# Editing a nanobody against a Streptomyces DUF4158 domain-containing protein

The target was a DUF4158 domain-containing protein from Streptomyces.

Target sequence: MARTPLDLDELVEHWTLLKDEQALVSGKRGATRLGLAVLLKFYTQYGRFPRNRAELPGEAVEFVARSVQVPASELWVRWSAGRRRCTGRGR

Starting nanobody, numbered sequentially rather than by an antibody scheme: QVQLQESGGGLVQPGGSLRLSCIASGRTDEIDLMGWFRQVPGKERTFVSGIIVDNDTTYYVNSVKGRFTISRDRAKNTVYLQMNSLKPEDTAVYYCAAFDVEGFIWYWGQGTQVTVSS

A model of the two together, with the target as the first chain:
Amino acid sequence: MARTPLDLDELVEHWTLLKDEQALVSGKRGATRLGLAVLLKFYTQYGRFPRNRAELPGEAVEFVARSVQVPASELWVRWSAGRRRCTGRGR
Amino acid sequence: QVQLQESGGGLVQPGGSLRLSCIASGRTDEIDLMGWFRQVPGKERTFVSGIIVDNDTTYYVNSVKGRFTISRDRAKNTVYLQMNSLKPEDTAVYYCAAFDVEGFIWYWGQGTQVTVSS
Repeated sequence: MARTPLDLDELVEHWTLLKDEQALVSGKRGATRLGLAVLLKFYTQYGRFPRNRAELPGEAVEFVARSVQVPASELWVRWSAGRRRCTGRGR
Repeated sequence: QVQLQESGGGLVQPGGSLRLSCIASGRTDEIDLMGWFRQVPGKERTFVSGIIVDNDTTYYVNSVKGRFTISRDRAKNTVYLQMNSLKPEDTAVYYCAAFDVEGFIWYWGQGTQVTVSS
């Protein structure tokens, strides 16, 4: 991967959770907490939600992960593994 | 594996109102966000409105703020879009959507046509 990381000024300006956004995710845990936080910051910047993972810069996810104190790996594992509840057994 | 079923579309005059409904079934316990997108022929599907399942916080694209209201009935697993002060530019197929954050999976309904015309 040869991509230049996002500038710190861009991360601080666009990917810092605001007070009300922190409140929205404060009752969540783990991957859901991080994922929701990332979605909210994406919405704040673009006025819509992302349609696919390619729209989310990895550096931004890592930056948000630190502010909500959830390791980014918890989300990466989920997103890499995919959803395999295909047997029809539920739960 | 979430199934979404829309209803409530139709033909209205400018300034009129419509209420769209979307019933969710299946494994809805994994859904974190529900909402509405719309699509004009020849263009990509675009976001209209969303609601966070846990706390009912709402989001809107700027062009519909003040005119559209998203809400839901938790007991019926149903999300609504009340569309007021409709304009010709609101004409589109409206799709119900549901999002599983952990899986990064969007689920879609079949779409319902909304036409705003004199």

Every structure and every effect on binding described here came from computation, and none was measured in an experiment.

Step 1. The binder's CDR3 loop was edited from D to R at position 100, where the aspartate had no steady contact with the target. With arginine in place, the binder was predicted to underperform the starting design. R100 found no lasting partner either, the binder shifted, and its framework residue R45 lost a backbone hydrogen bond to target R51. The charge reversal may have been unwelcome near an arginine-rich surface, though no direct contact established this.

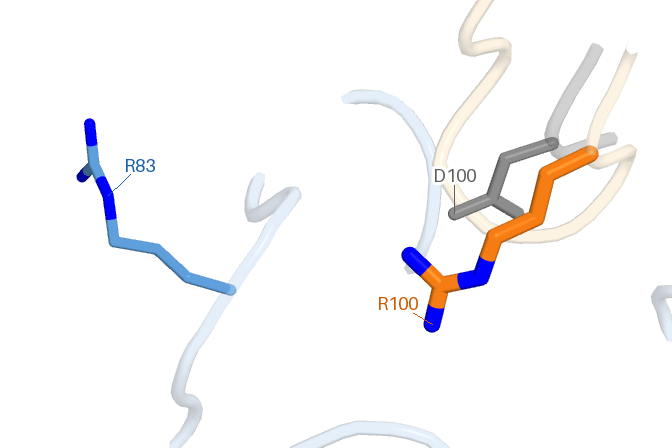
D to R at position 100 near target R83, with the old side chain gray, the new one orange and the target blue. In every panel, a dashed line is a polar contact in that particular model; the text goes by what most predictions agree on, which may be fewer bonds.

Step 2. The edit was W to T at position 106 in CDR3. The tryptophan had rested against target F49 and R51 and hydrogen-bonded to the backbone of target P50. The variant's predicted engagement with the target fell sharply from that of the starting design. It could not be placed reliably on the target, probably because threonine offers neither the broad ring nor the reach to make that hydrogen bond.

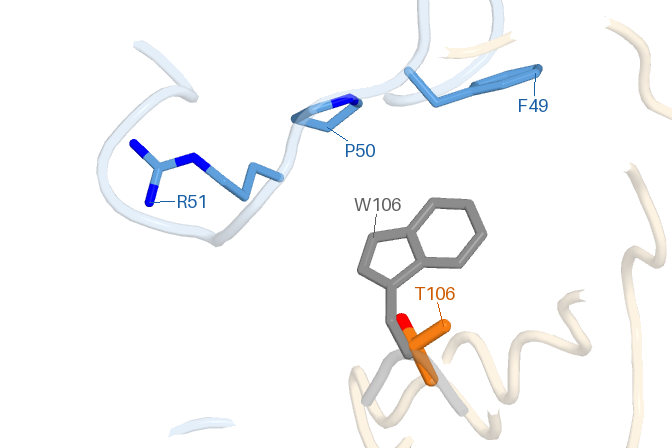
W to T at position 106, with target F49, P50 and R51.

Step 3. Three edits came together: D to E at position 54 in CDR2, and F to Q at position 104 and I to D at position 105 in CDR3. D54 had formed a salt bridge with target K28, F104 had nestled among target P50, R51, N52, R53, L56 and W79, and I105 had no stable partner. This binder was predicted to fall far short of the starting design, and no dependable binding arrangement emerged. A polar glutamine in the partly hydrophobic pocket was a plausible cause, but the edits could not be judged separately.

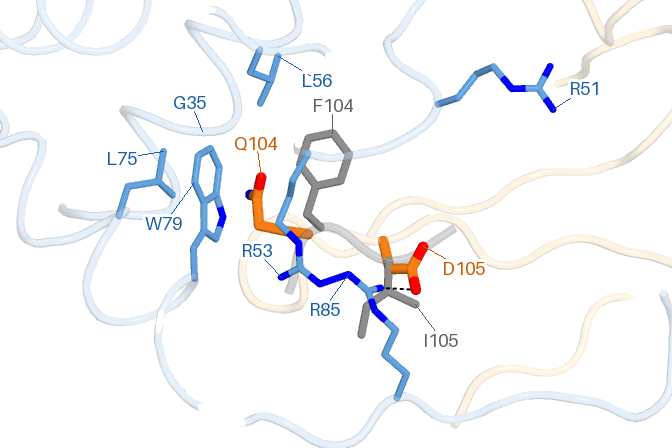
F to Q at position 104 and I to D at position 105, with target residues including R51, R53, L56 and W79.

Step 4. This step combined L to Y at position 33 in CDR1, F to Y at position 104 and W to L at position 106. L33 and W106 had both touched target F49, while F104 had filled the pocket beside target L56 and W79. The computed effect on binding was strongly detrimental relative to the starting design. The binder's placement became uncertain. Crowding at 33, an added hydroxyl at 104 and the missing ring at 106 could each have contributed.

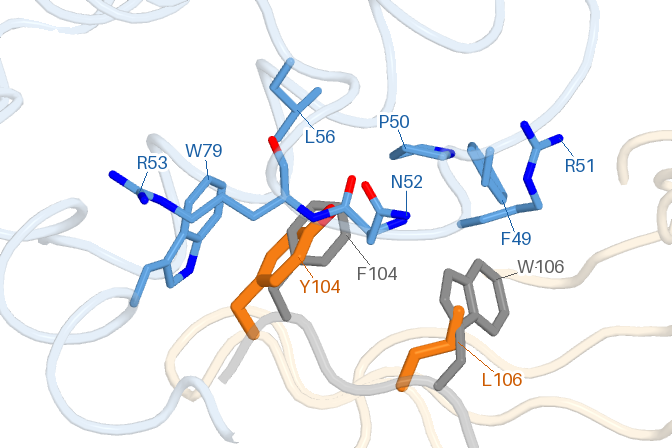
F to Y at position 104 and W to L at position 106, with target F49 to R53, L56 and W79.

Step 5. A single edit, F to A at position 104, replaced the ring that had lain among target P50 to R53, L56 and W79. With alanine there, the binder was expected to bind far more weakly than the starting design. No trustworthy complex was found. A methyl group presumably left the pocket empty, suggesting that F104 served as an anchor.

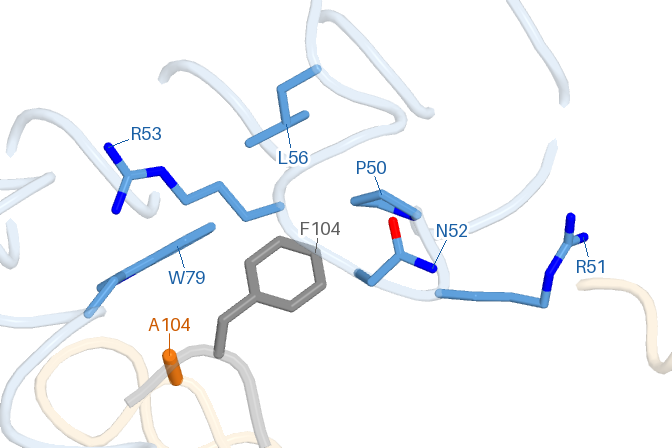
F to A at position 104, with target P50 to R53, L56 and W79.

Step 6. The edit was E to A at position 102 in CDR3, where the glutamate had touched target A31 and formed a salt bridge with target R78. The variant's predicted engagement intensified, and it replaced the starting design as the best design so far. A102 made a backbone hydrogen bond to target W79. Exposed salt bridges often gain little over contact with water, and the smaller side chain may have let the loop's backbone settle against the target.

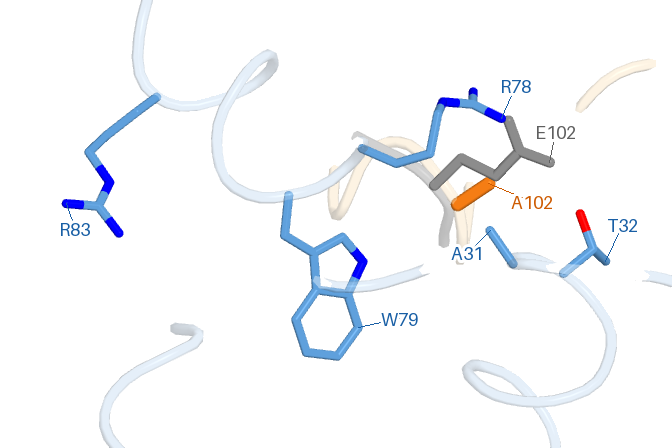
E to A at position 102, with target A31, T32, R78, W79 and R83.

Step 7. The A102 design received Y to W at position 59 in CDR2, F to W at position 99 in CDR3 and I to M at position 105. Y59 had leaned on target L40 and Y43, and F99 on target L39, while I105 lacked a consistent contact. In the prediction, this binder underperformed the best design so far by a wide margin. Its position on the target was unresolved. Either tryptophan might have been too bulky for a site that held a single ring.

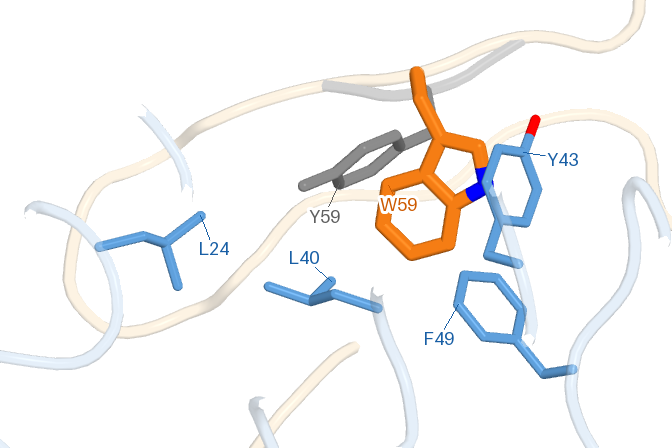
Y to W at position 59, with the variant laid onto the earlier design's pose beside target L24, L40, Y43 and F49.

Step 8. The edits were D to L at position 54, Y to N at position 59 and I to Y at position 105. D54 had lain against target K28 and Y59 against target L40 and Y43, with I105 again unpartnered. The modelled effect on binding was severely detrimental compared with the best design so far. No convincing complex was available to explain it, although losing an acid beside a lysine and a ring on a hydrophobic patch were both reasonable suspects.

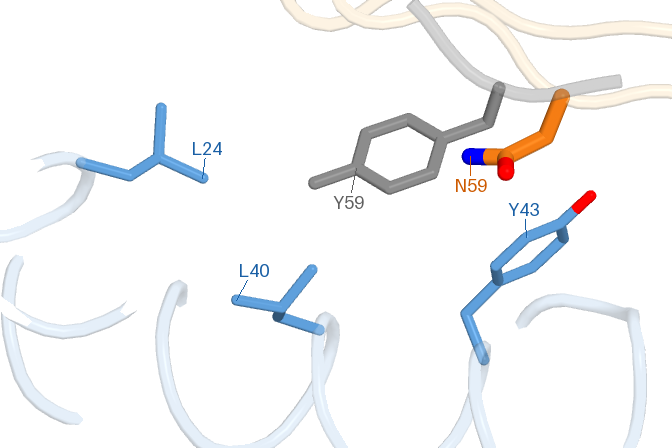
Y to N at position 59, with target L24, L40 and Y43.

Step 9. CDR3 took F to W at position 99, A to M at position 102 and W to Q at position 106. F99 had contacted target L39, A102 had its backbone bond to target W79, and W106 had spanned target F49 to R51. With these edits in place, predicted binding dropped far below that of the best design so far. The binder had no well-defined placement. Given step 2, removing W106 may have been enough, but the other edits could have added to the loss.

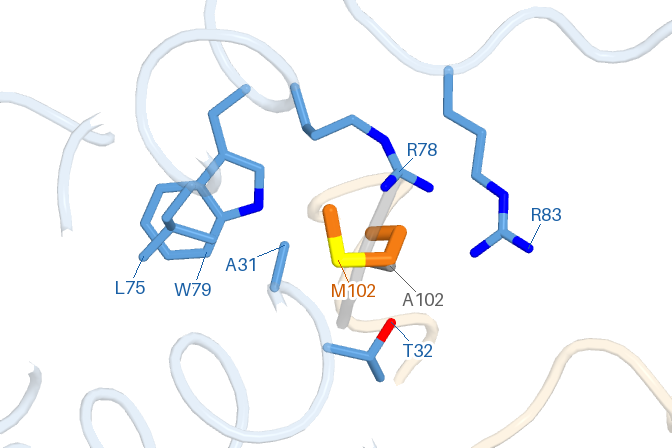
A to M at position 102, with target residues including A31, T32, R78 and W79.

Step 10. The edit Y to W at position 59 was made alone, replacing the ring that had met target L40 and Y43. The variant's computed engagement faded greatly against the best design so far. W59 lay on target L24 and F49 instead, and the binder shifted. Despite gains that included a salt bridge from binder E44 to target R51, binder L33 left target F49, binder F104 left target R51, and binder Y60 lost its backbone hydrogen bond to target Y43. The larger ring apparently fitted only by displacing other parts of the interface.

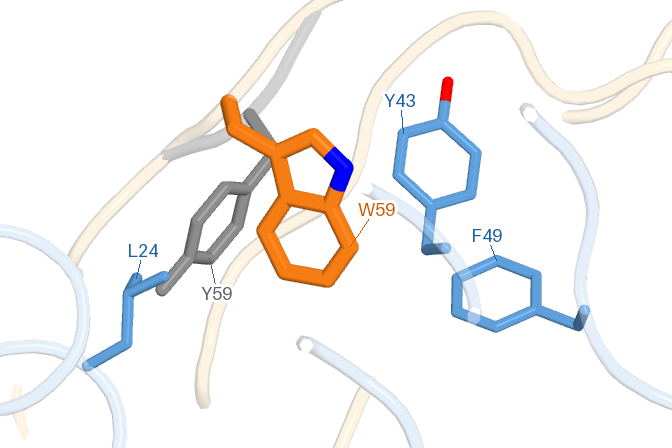
Y to W at position 59, with the old binder laid onto the new pose beside target L24, Y43 and F49.

Step 11. The same contact with target L40 and Y43 was edited from Y to L at position 59. The leucine binder was predicted to trail the best design so far badly. L59 only grazed target L40. Binder E44 gained a salt bridge to target R51, but binder W106 and W108 came away from that arginine, and W106 lost its hydrogen bond to target P50. Together with step 10, this suggested that the site needed tyrosine's size and shape, and that hydrophobicity alone was insufficient.

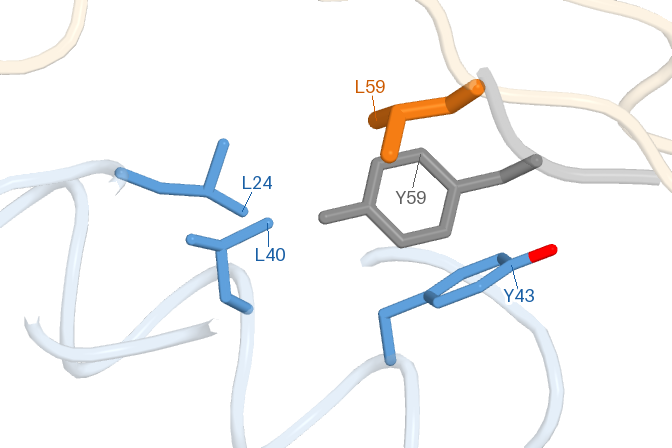
Y to L at position 59, with target L24, L40 and Y43.

Step 12. The edit was F to L at position 104, whose ring had contacted target P50 to R53 and W79 in the best design so far. The predicted effect on binding was heavily detrimental, and the variant could not be positioned with any certainty. Leucine is hydrophobic but lacks a flat aromatic face. Since alanine had also fared poorly, the pocket seemed to need phenylalanine's full ring.

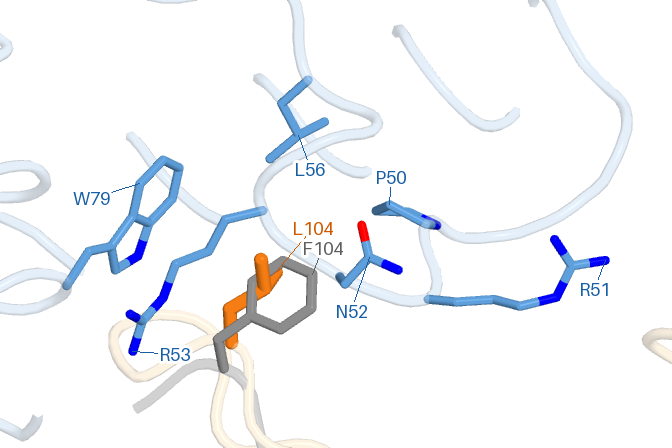
F to L at position 104, with target P50 to R53, L56 and W79.

Step 13. CDR3 was edited from G to Y at position 103, where the glycine had made no lasting contact. With tyrosine in place, the binder was predicted to outbind the best design so far by a large margin, and the edit was kept. Y103 lay against target R78, and binder V101 gained contacts with target T32 and L39. Aromatic rings pair well with arginine's flat, charged group, and this added support may have seated the neighboring loop residues more snugly.

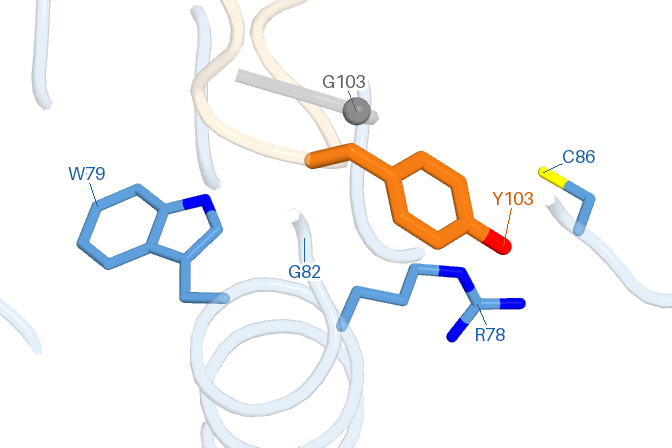
G to Y at position 103, with target R78, W79, G82 and C86.

Step 14. This step combined A to L at position 102, Y to G at position 103 and I to E at position 105. A102 had touched target A31 and bonded to target W79, Y103 had covered target R78, and I105 had by now reached target G82. The variant's expected engagement was much weaker than that of the best design so far. L102 met target A31, T32 and R78 without the backbone bond, G103 only brushed target R53, and E105 had no steady partner. The binder shifted, gaining a salt bridge from its D32 to target K28 but losing contacts at target R48, F49 and R51. Undoing step 13 probably explained part of the decline.

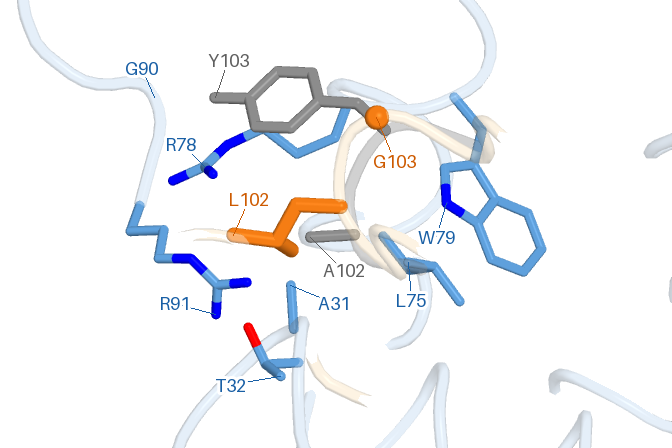
A to L at position 102 and Y to G at position 103, with target residues including A31, T32, R78 and W79.

Step 15. The edits were L to V at position 33, I to L at position 52 in CDR2 and Y to D at position 103. L33 had rested on target F49, I52 had scarcely reached target L40, and Y103 had lain on target R78. This binder outbound the best design so far in the prediction, and all three edits were carried forward. V33 kept target F49, L52 met target L24, and D103 formed a salt bridge with target R78 and a backbone hydrogen bond to target R53. Binder E44 gained a salt bridge to target R51 as binder R45 lost its bond there, and binder F47 and D54 lost some packing. Better charge pairing was a likely benefit, though no edit was isolated.

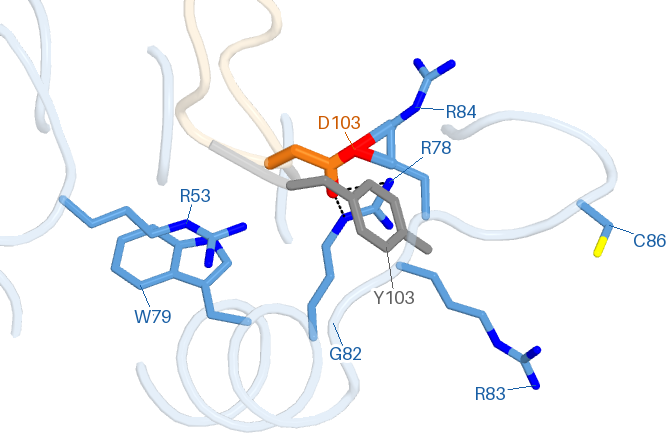
Y to D at position 103, with target residues including R53, R78 and W79.

Step 16. CDR1 was edited from D to F at position 32, where the aspartate had only skimmed target T32. The computed effect on binding was detrimental relative to the best design so far, and the edit was dropped. F32 lay against target K28, T32 and L36, and binder E30 and F99 also gained contacts. However, binder E44, F47 and Y59 lost packing with target R51, R48 and L40, respectively. The new contacts seemed to come at the expense of more useful ones.

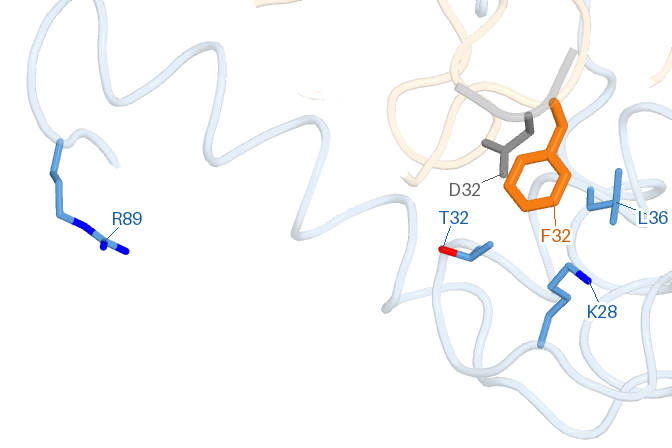
D to F at position 32, with target K28, T32, L36 and R89.

The best design overall came from step 15 and was predicted to bind far better than the start. It carried L to V at position 33, I to L at position 52, E to A at position 102 and G to D at position 103.

Final sequence: QVQLQESGGGLVQPGGSLRLSCIASGRTDEIDVMGWFRQVPGKERTFVSGILVDNDTTYYVNSVKGRFTISRDRAKNTVYLQMNSLKPEDTAVYYCAAFDVADFIWYWGQGTQVTVSS

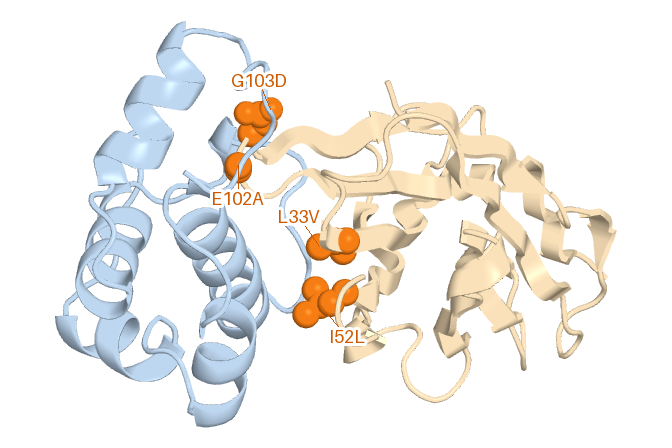
The whole final complex, with the target pale blue, the binder pale orange and the side chains that differ from the start as orange spheres.

For this target, the predictions favored a binder built on three aromatic residues: F104 in the pocket lined by target P50, R53, L56 and W79, W106 across target F49 to R51, and Y59 against target L40, Y43 and F49. Binder V33, F47, L52, F99 and V101 supplied the surrounding hydrophobic contacts, though none was edited alone. In CDR3, the predictions preferred a small alanine at 102, with its backbone bond to target W79, and a side chain at 103 able to engage target R78, either tyrosine or, alongside the edits at 33 and 52, aspartate. In the best model, the binder's acidic E44, D54 and D103 paired with target R51, K28 and R78. The predictions argued against arginine at 100, phenylalanine at 32 and every tested replacement of the three aromatic anchors, even chemically similar ones.